Changing a minibinder's side chains against endoribonuclease YbeY

The target is endoribonuclease YbeY from Balneolaceae.

Target sequence: MAESEANIELFNQTDQSLPLSPSACHVILSAIMRHENCSFDFVEVVYVDEEEIVRVNREYLERAYVTDIISFRYDEESGEKEGIQGTLFCCAPRISEQAEEFDEPEKKEFQRILIHGLLHLVGYDDQSEEEKQKMRSRENFYLEHIV

Starting binder: RFEEFLLEFIELAAETSSSRSELFADIRELRISILIFFKKILREIEEEAENEDDEDRRERERRAHEYRQAKKEALRLFRDFMREAREEEEEEEQ

This is the structural model for those sequences.
């Protein structure tokens, strides 16, 4: 029997071991779909090194700096939360560094960044202080209740 | 026409890629490039809305609709490709 259409797939393009399993990512995605009243057709999560994340930033977003995550939502014009299609580029070494900077377990920071990216695909933003607080509140909800 | 071109490109990438990982990465890069292209074109069409009468507005909106439909069809082709590629991988694991 083929896998469901609501898939999240991980691609590791780094030499680093990831503290997240594909099954853990499916659990997180399922919780987000339920609690945000949305659905995903597919999500790619691509873990990359610092050089690659800078290349993606430069080539597609006219930026030239390291960041922890970049998201692309392909079907955004609908305005609805159904059938979301997206790609997340996650900079694994940057996320590991952030975990150390924040004195947090590495697995927890990888989970937080994945949740953050998925919430962006759903429609959350983090430009204003109010948006950042709401985003952080939702991240904590999933970290405390689902993972 | 655009769909036919896209399908031909995808088939060529499948024939010339040295690994499945390279193929998936190439298709991902293409998908992102297409997203950026449609975003730029639709933004440019929206910016044309200056000193237009109702007929000009309808024609601008018609062009924007055509691009949105083309993007939707391209996204469908990518989704179908990814589904087929996953099904093939599952068969080989059996």
């Amino acid at each position: 029997m083929a896998e469901s259409e609501a898939n999240i797939e991980l691609f590791n393009q780094t030499d680093q071991s990831l503290p997240l399993s594909p099954s853990a990512c499916h659990v997180i995605l399922s919780a987000i779909m339920r609690h945000e009243n949305c659905s995903f057709d597919f999500v790619e999560v691509v873990y990359v090194d610092e050089e690659e994340i800078v290349r993606v930033n430069r080539e597609y977003l006219e930026r030239a700096y390291v960041t922890d995550i970049i998201s692309f939502r392909y079907d955004e014009e609908s305005g609805e939360k159904e059938g979301i299609q997206g790609t997340l580029f996650c900079c694994a070494p940057r996320i590991s560094e952030q975990a150390e900077e924040f004195d947090e377990p590495e697995k927890k920071e990888f989970q937080r960044i994945l949740i953050h990216g998925l919430l962006h695909l759903v429609g959350y933003d983090d430009q204003s202080e109010e948006e950042k607080q709401k985003m952080r509140s939702r991240e904590n909800f999933y970290l405390e209740h689902i993972v | 026409r655009f769909e036919e071109f896209l399908l031909e490109f995808i088939e060529l990438a499948a024939e010339t890629s040295s690994s499945r990982s390279e193929l998936f990465a190439d298709i991902r890069e293409l998908r992102i490039s297409i997203l950026i292209f449609f975003k730029k074109i639709l933004r440019e069409i929206e910016e044309e809305a200056e000193n237009e009468d109702d007929e000009d507005r309808r024609e601008r909106e018609r062009r924007a609709h055509e691009y949105r439909q083309a993007k939707k069809e391209a996204l469908r082709l990518f989704r179908d490709f990814m589904r087929e590629a996953r099904e093939e991988e599952e068969e080989e694991e059996q």

All structures and binding changes described here are computed predictions, not measurements.

In the variant with binder mutations E29→I and I32→F, predicted recognition of the target is intact. Both lie in helix 2. I29 gives up a salt bridge to target R55 and a hydrogen bond to target Y60, but escapes the nearby negative charges of target E52 and E59. F32 keeps the isoleucine's contacts with the target's aromatic patch (Y60, F72, Y74 and F89) and adds target T87. The binder shifts position, and gains may offset losses. The starting binder remains the best design so far.

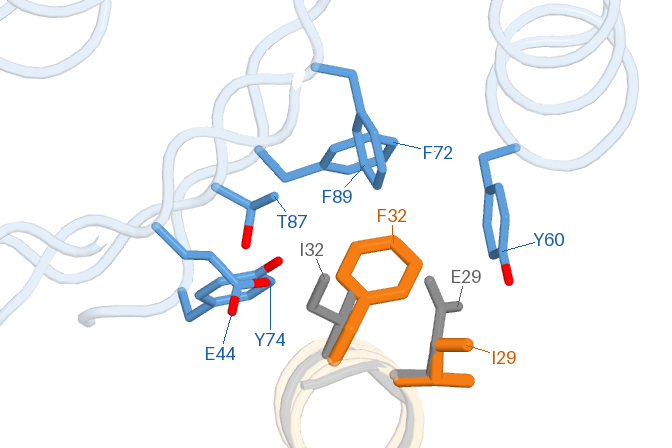
I32→F and E29→I near target Y60, F72, Y74 and F89, with the old binder overlaid on the new pose, old side chains gray, new ones orange and target residues blue. These views use one predicted model apiece and draw its polar contacts as dashes; the text goes by what most predictions agree on, which may be fewer bonds.

With M82→R and E90→F in helix 3, the binder's modelled hold on the target is tighter. Where methionine only grazes target E44, R82 forms a salt bridge with target E9 and lies against target F42. Position 90 makes no lasting contact before or after. The new charge pairing is a plausible cause, though neither mutation is tested alone. Both are carried forward.

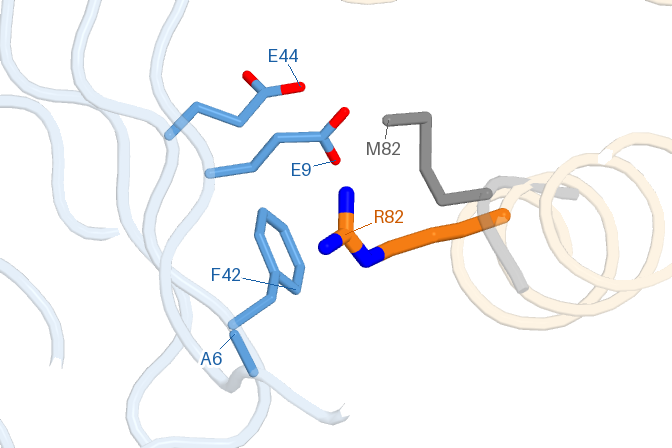
M82→R with target E9, F42 and E44.

Following I32→L and R68→Q, the complex shows essentially unchanged predicted binding. L32 meets the same aromatic rings on the target as isoleucine, which it matches in size and hydrophobicity. Position 68, in helix 3, has no steady contact in either form. Neither mutation is kept.

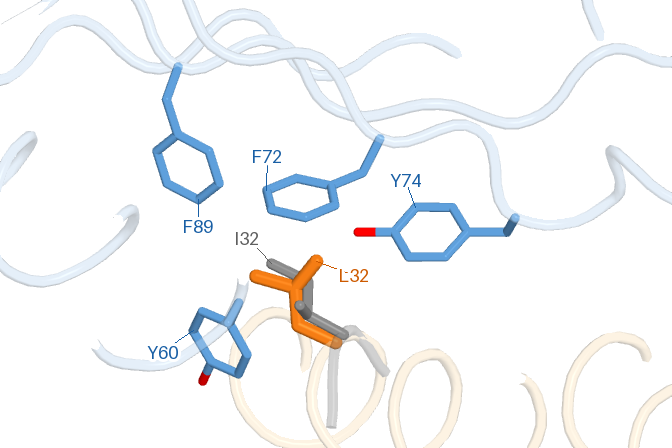
I32→L with target Y60, F72, Y74 and F89.

K71→Y, compared with the best design so far, is predicted to enhance affinity. This helix 3 lysine hydrogen-bonds to the backbone of target Y74. Tyrosine preserves that bond and also rests against target Y74, E77 and S78, probably because it offers a broad ring as well as a polar tip. Next door, binder K72 gains a salt bridge to target E80, while binder K39 loses one to target E76. Y71 is carried forward.

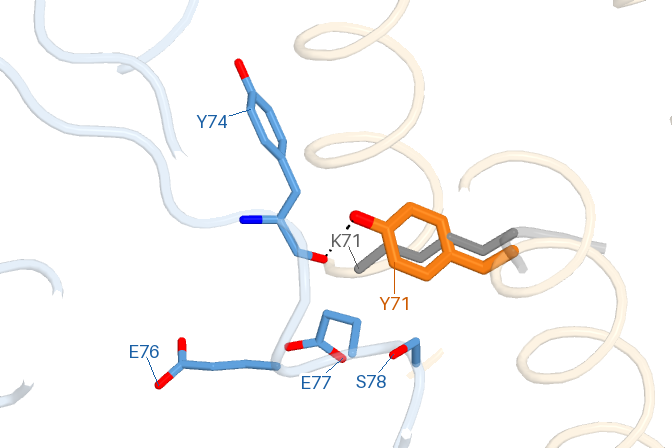
K71→Y with target Y74, E76, E77 and S78.

Together, E29→Y and Y71→F make the binder less sticky toward the target in the prediction. Y29 trades the salt bridge to target R55 and hydrogen bond to target Y60 for a hydrogen bond to target E52 and added packing on target V56 and F89. F71, lacking a hydroxyl, loses both the backbone bond and the packing at target Y74, and binder K72 loses its salt bridge. Since the earlier variant tolerates losing E29, the missing hydroxyl is a reasonable suspect, but the bulk of Y29 could also be responsible. Both mutations are dropped.

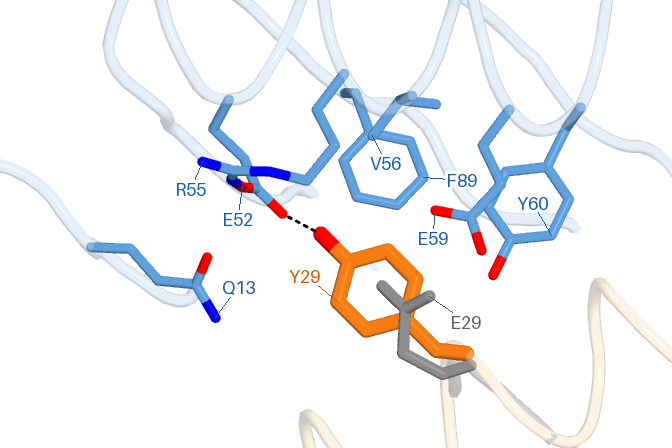
E29→Y with target E52, R55, V56, Y60 and F89.

For this binder, F24→M with I32→L is predicted to be binding-neutral. In helix 2, methionine leans on target F11 as phenylalanine does, so a ring seems unnecessary for that hydrophobic contact. L32 again covers the target's aromatic patch. The best design so far stands.

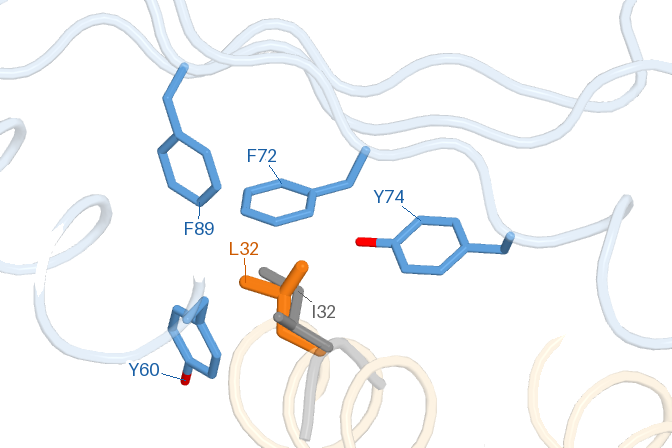
I32→L beside target Y60, F72, Y74 and F89.

In the L35→Y and K39→F variant, computed recognition of the target stays about the same. These helix 2 positions keep their partners: target F72 and Y74 for residue 35, and target E77 for residue 39. The rings fit but reach nothing new, and neither is kept.

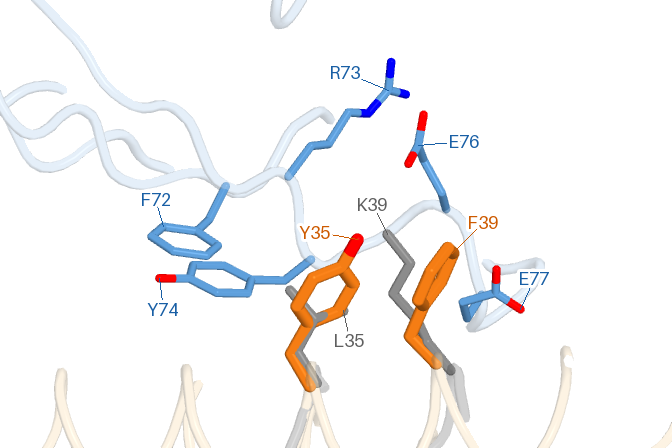
L35→Y and K39→F with target F72, Y74, E76 and E77.

With E3→R, the predicted hold on the target is neither tighter nor looser. The mutation reverses a charge in helix 1, where neither side chain makes steady contact with the target. A positive charge with no partner apparently adds little, and E3 stays.

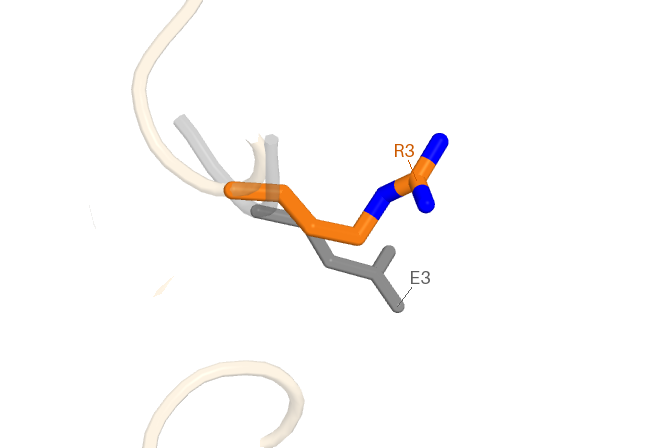
E3→R, with no target residue near enough to draw.

Following R20→Y and F24→M in helix 2, the complex shows improved predicted binding. R20 forms a salt bridge with target E9. Y20 instead hydrogen-bonds to that glutamate and lies against both it and target F11, while M24 maintains its own contact with F11. Binder R86 also pairs with target E9. Because F24→M makes little difference in its earlier pairing, the tyrosine is the likelier contributor, although the two may cooperate. Both are carried forward.

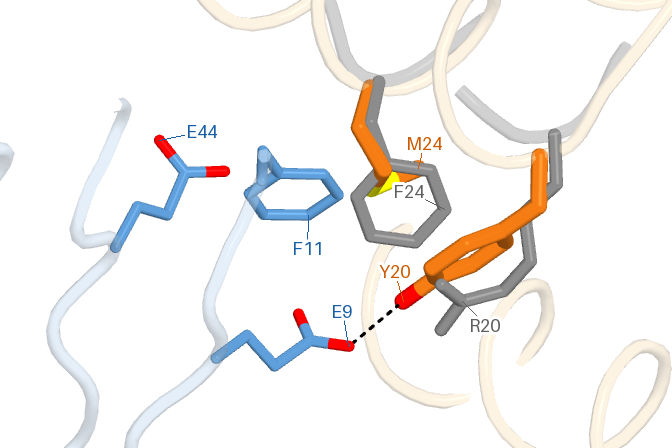
R20→Y and F24→M with target E9, F11 and E44.

I36→V with F90→R, compared with the best design so far, is expected to preserve affinity. The smaller valine in helix 2 still reaches target Y60. Position 90 remains without a steady partner, which suggests that its ring is dispensable. Neither mutation is adopted.

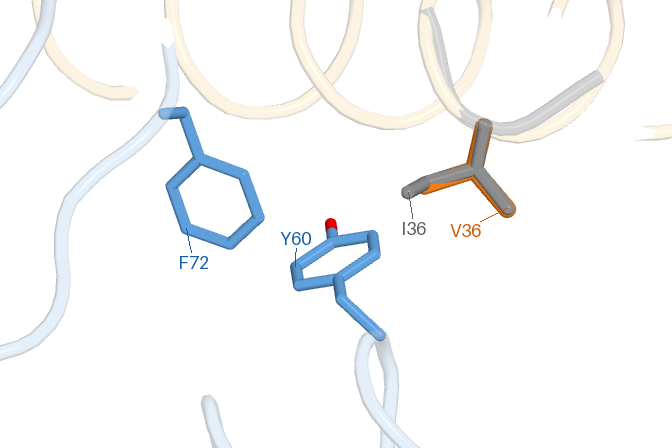
I36→V with target Y60 and F72.

Pairing I36→V with E46→K leaves the modelled binder no more or less sticky toward the target. V36 again touches target Y60, and position 46, farther along helix 2, has no lasting contact with either charge. The best design so far is unchanged.

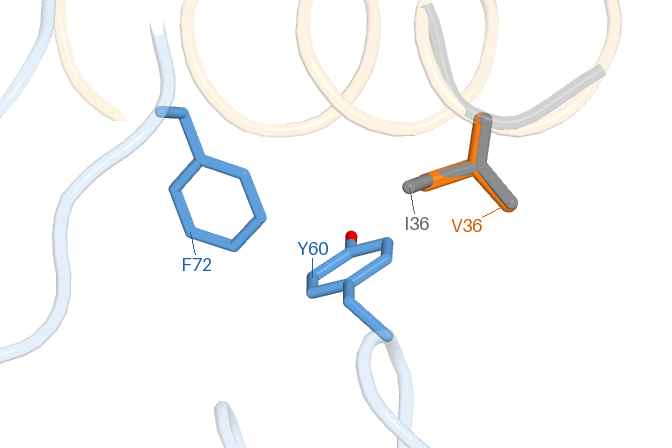
I36→V beside target Y60 and F72.

For this binder, R31→Y with I32→T hinders predicted binding. Y31, in helix 2, still lies against target F42 and Y74 but cannot keep arginine's salt bridge to target E44, which binder R82 picks up. T32 gains a hydrogen bond to target Y74 but no longer packs against that residue or target F89. A small polar side chain probably suits this aromatic patch poorly, though the lost charge at 31 may matter as much. Both mutations are discarded.

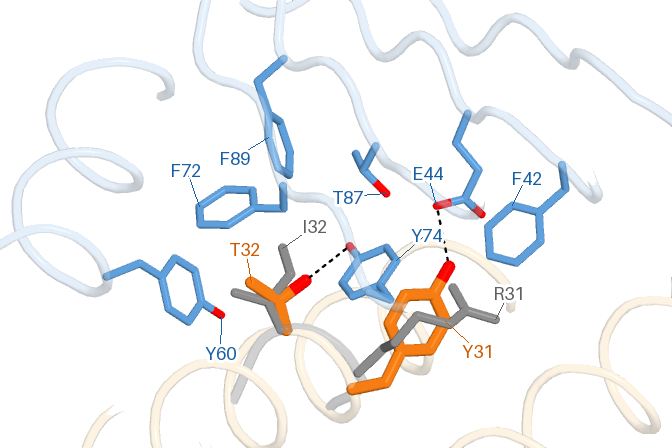
I32→T and R31→Y with target F42, E44, Y60, F72, Y74 and F89.

In the I32→L and R79→K variant, predicted recognition of the target is maintained. Leucine keeps the aromatic contacts, and K79 in helix 3 keeps the salt bridge to target D41, so either positive side chain appears to serve. Neither is carried forward.

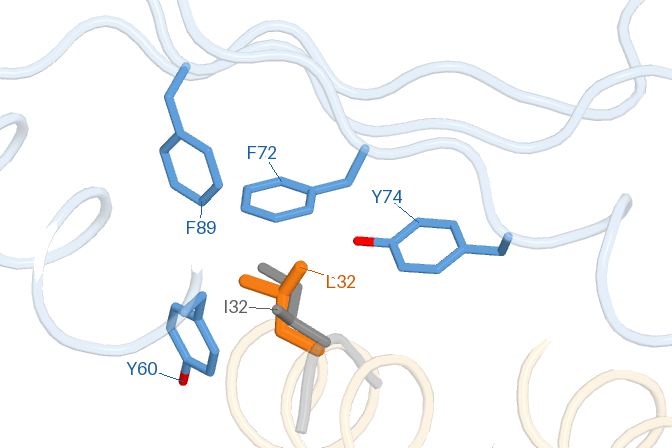
I32→L among target Y60, F72, Y74 and F89.

With R68→Q alone, the computed hold on the target hardly moves. Arginine here only brushes target E77 and S78, and glutamine does likewise, also skimming target G79. Such glancing contacts seem to count for little, and R68 stays.

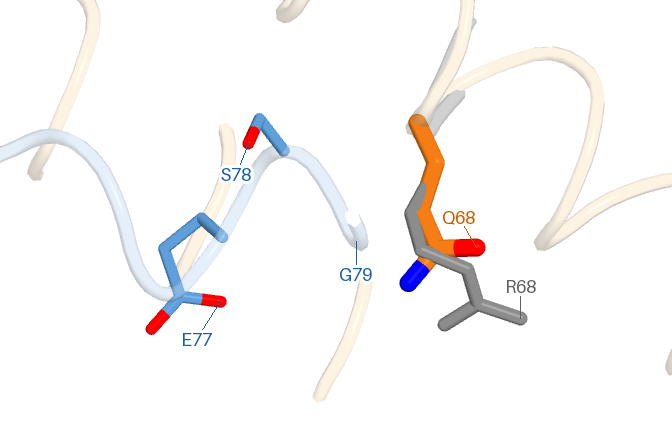
R68→Q with target E77, S78 and G79.

Following I32→L alone, the complex shows about the same predicted binding. Leucine retains the contacts with target Y60, F72, Y74 and F89, supporting the view that the two isomers are interchangeable here. I32 is retained.

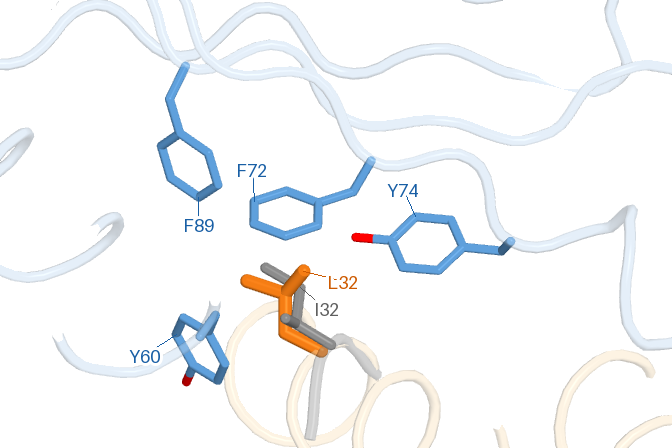
I32→L next to target Y60, F72, Y74 and F89.

The best design overall carries R20→Y, F24→M, K71→Y, M82→R and E90→F. It is predicted to bind far better than the starting binder, and its interface is modelled with confidence.

Final binder: RFEEFLLEFIELAAETSSSYSELMADIRELRISILIFFKKILREIEEEAENEDDEDRRERERRAHEYRQAYKEALRLFRDFRREAREEEFEEEQ

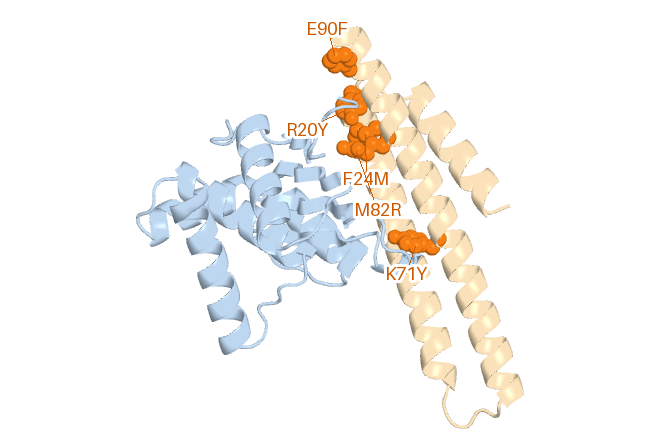
The whole final complex, with the target pale blue, the binder pale orange and side chains that differ from the start as orange spheres.

Against this target, the predictions favor a hydrophobic center on binder helix 2. Isoleucine or leucine at 32 covers target Y60, F72, Y74 and F89, flanked by leucine or tyrosine at 35 and isoleucine or valine at 36. Methionine or phenylalanine at 24 meets target F11. They also favor tyrosines that both pack and hydrogen-bond: at 71 against the target's Y74 to S78 stretch and, in combination with M24, at 20 against target E9 and F11.

The favored design surrounds these with positive side chains facing the target's acids. Binder R28 and R31 pair with target E44, R82 and R86 with target E9, K72 with target E80, and arginine or lysine at 79 with target D41. The predictions argue against combining a small polar residue at 32 with loss of the charge at 31, and against combining tyrosine at 29 with loss of the hydroxyl at 71. They offer little reward for larger rings that reach no new partner, or for charge changes at binder positions 3, 46 and 68.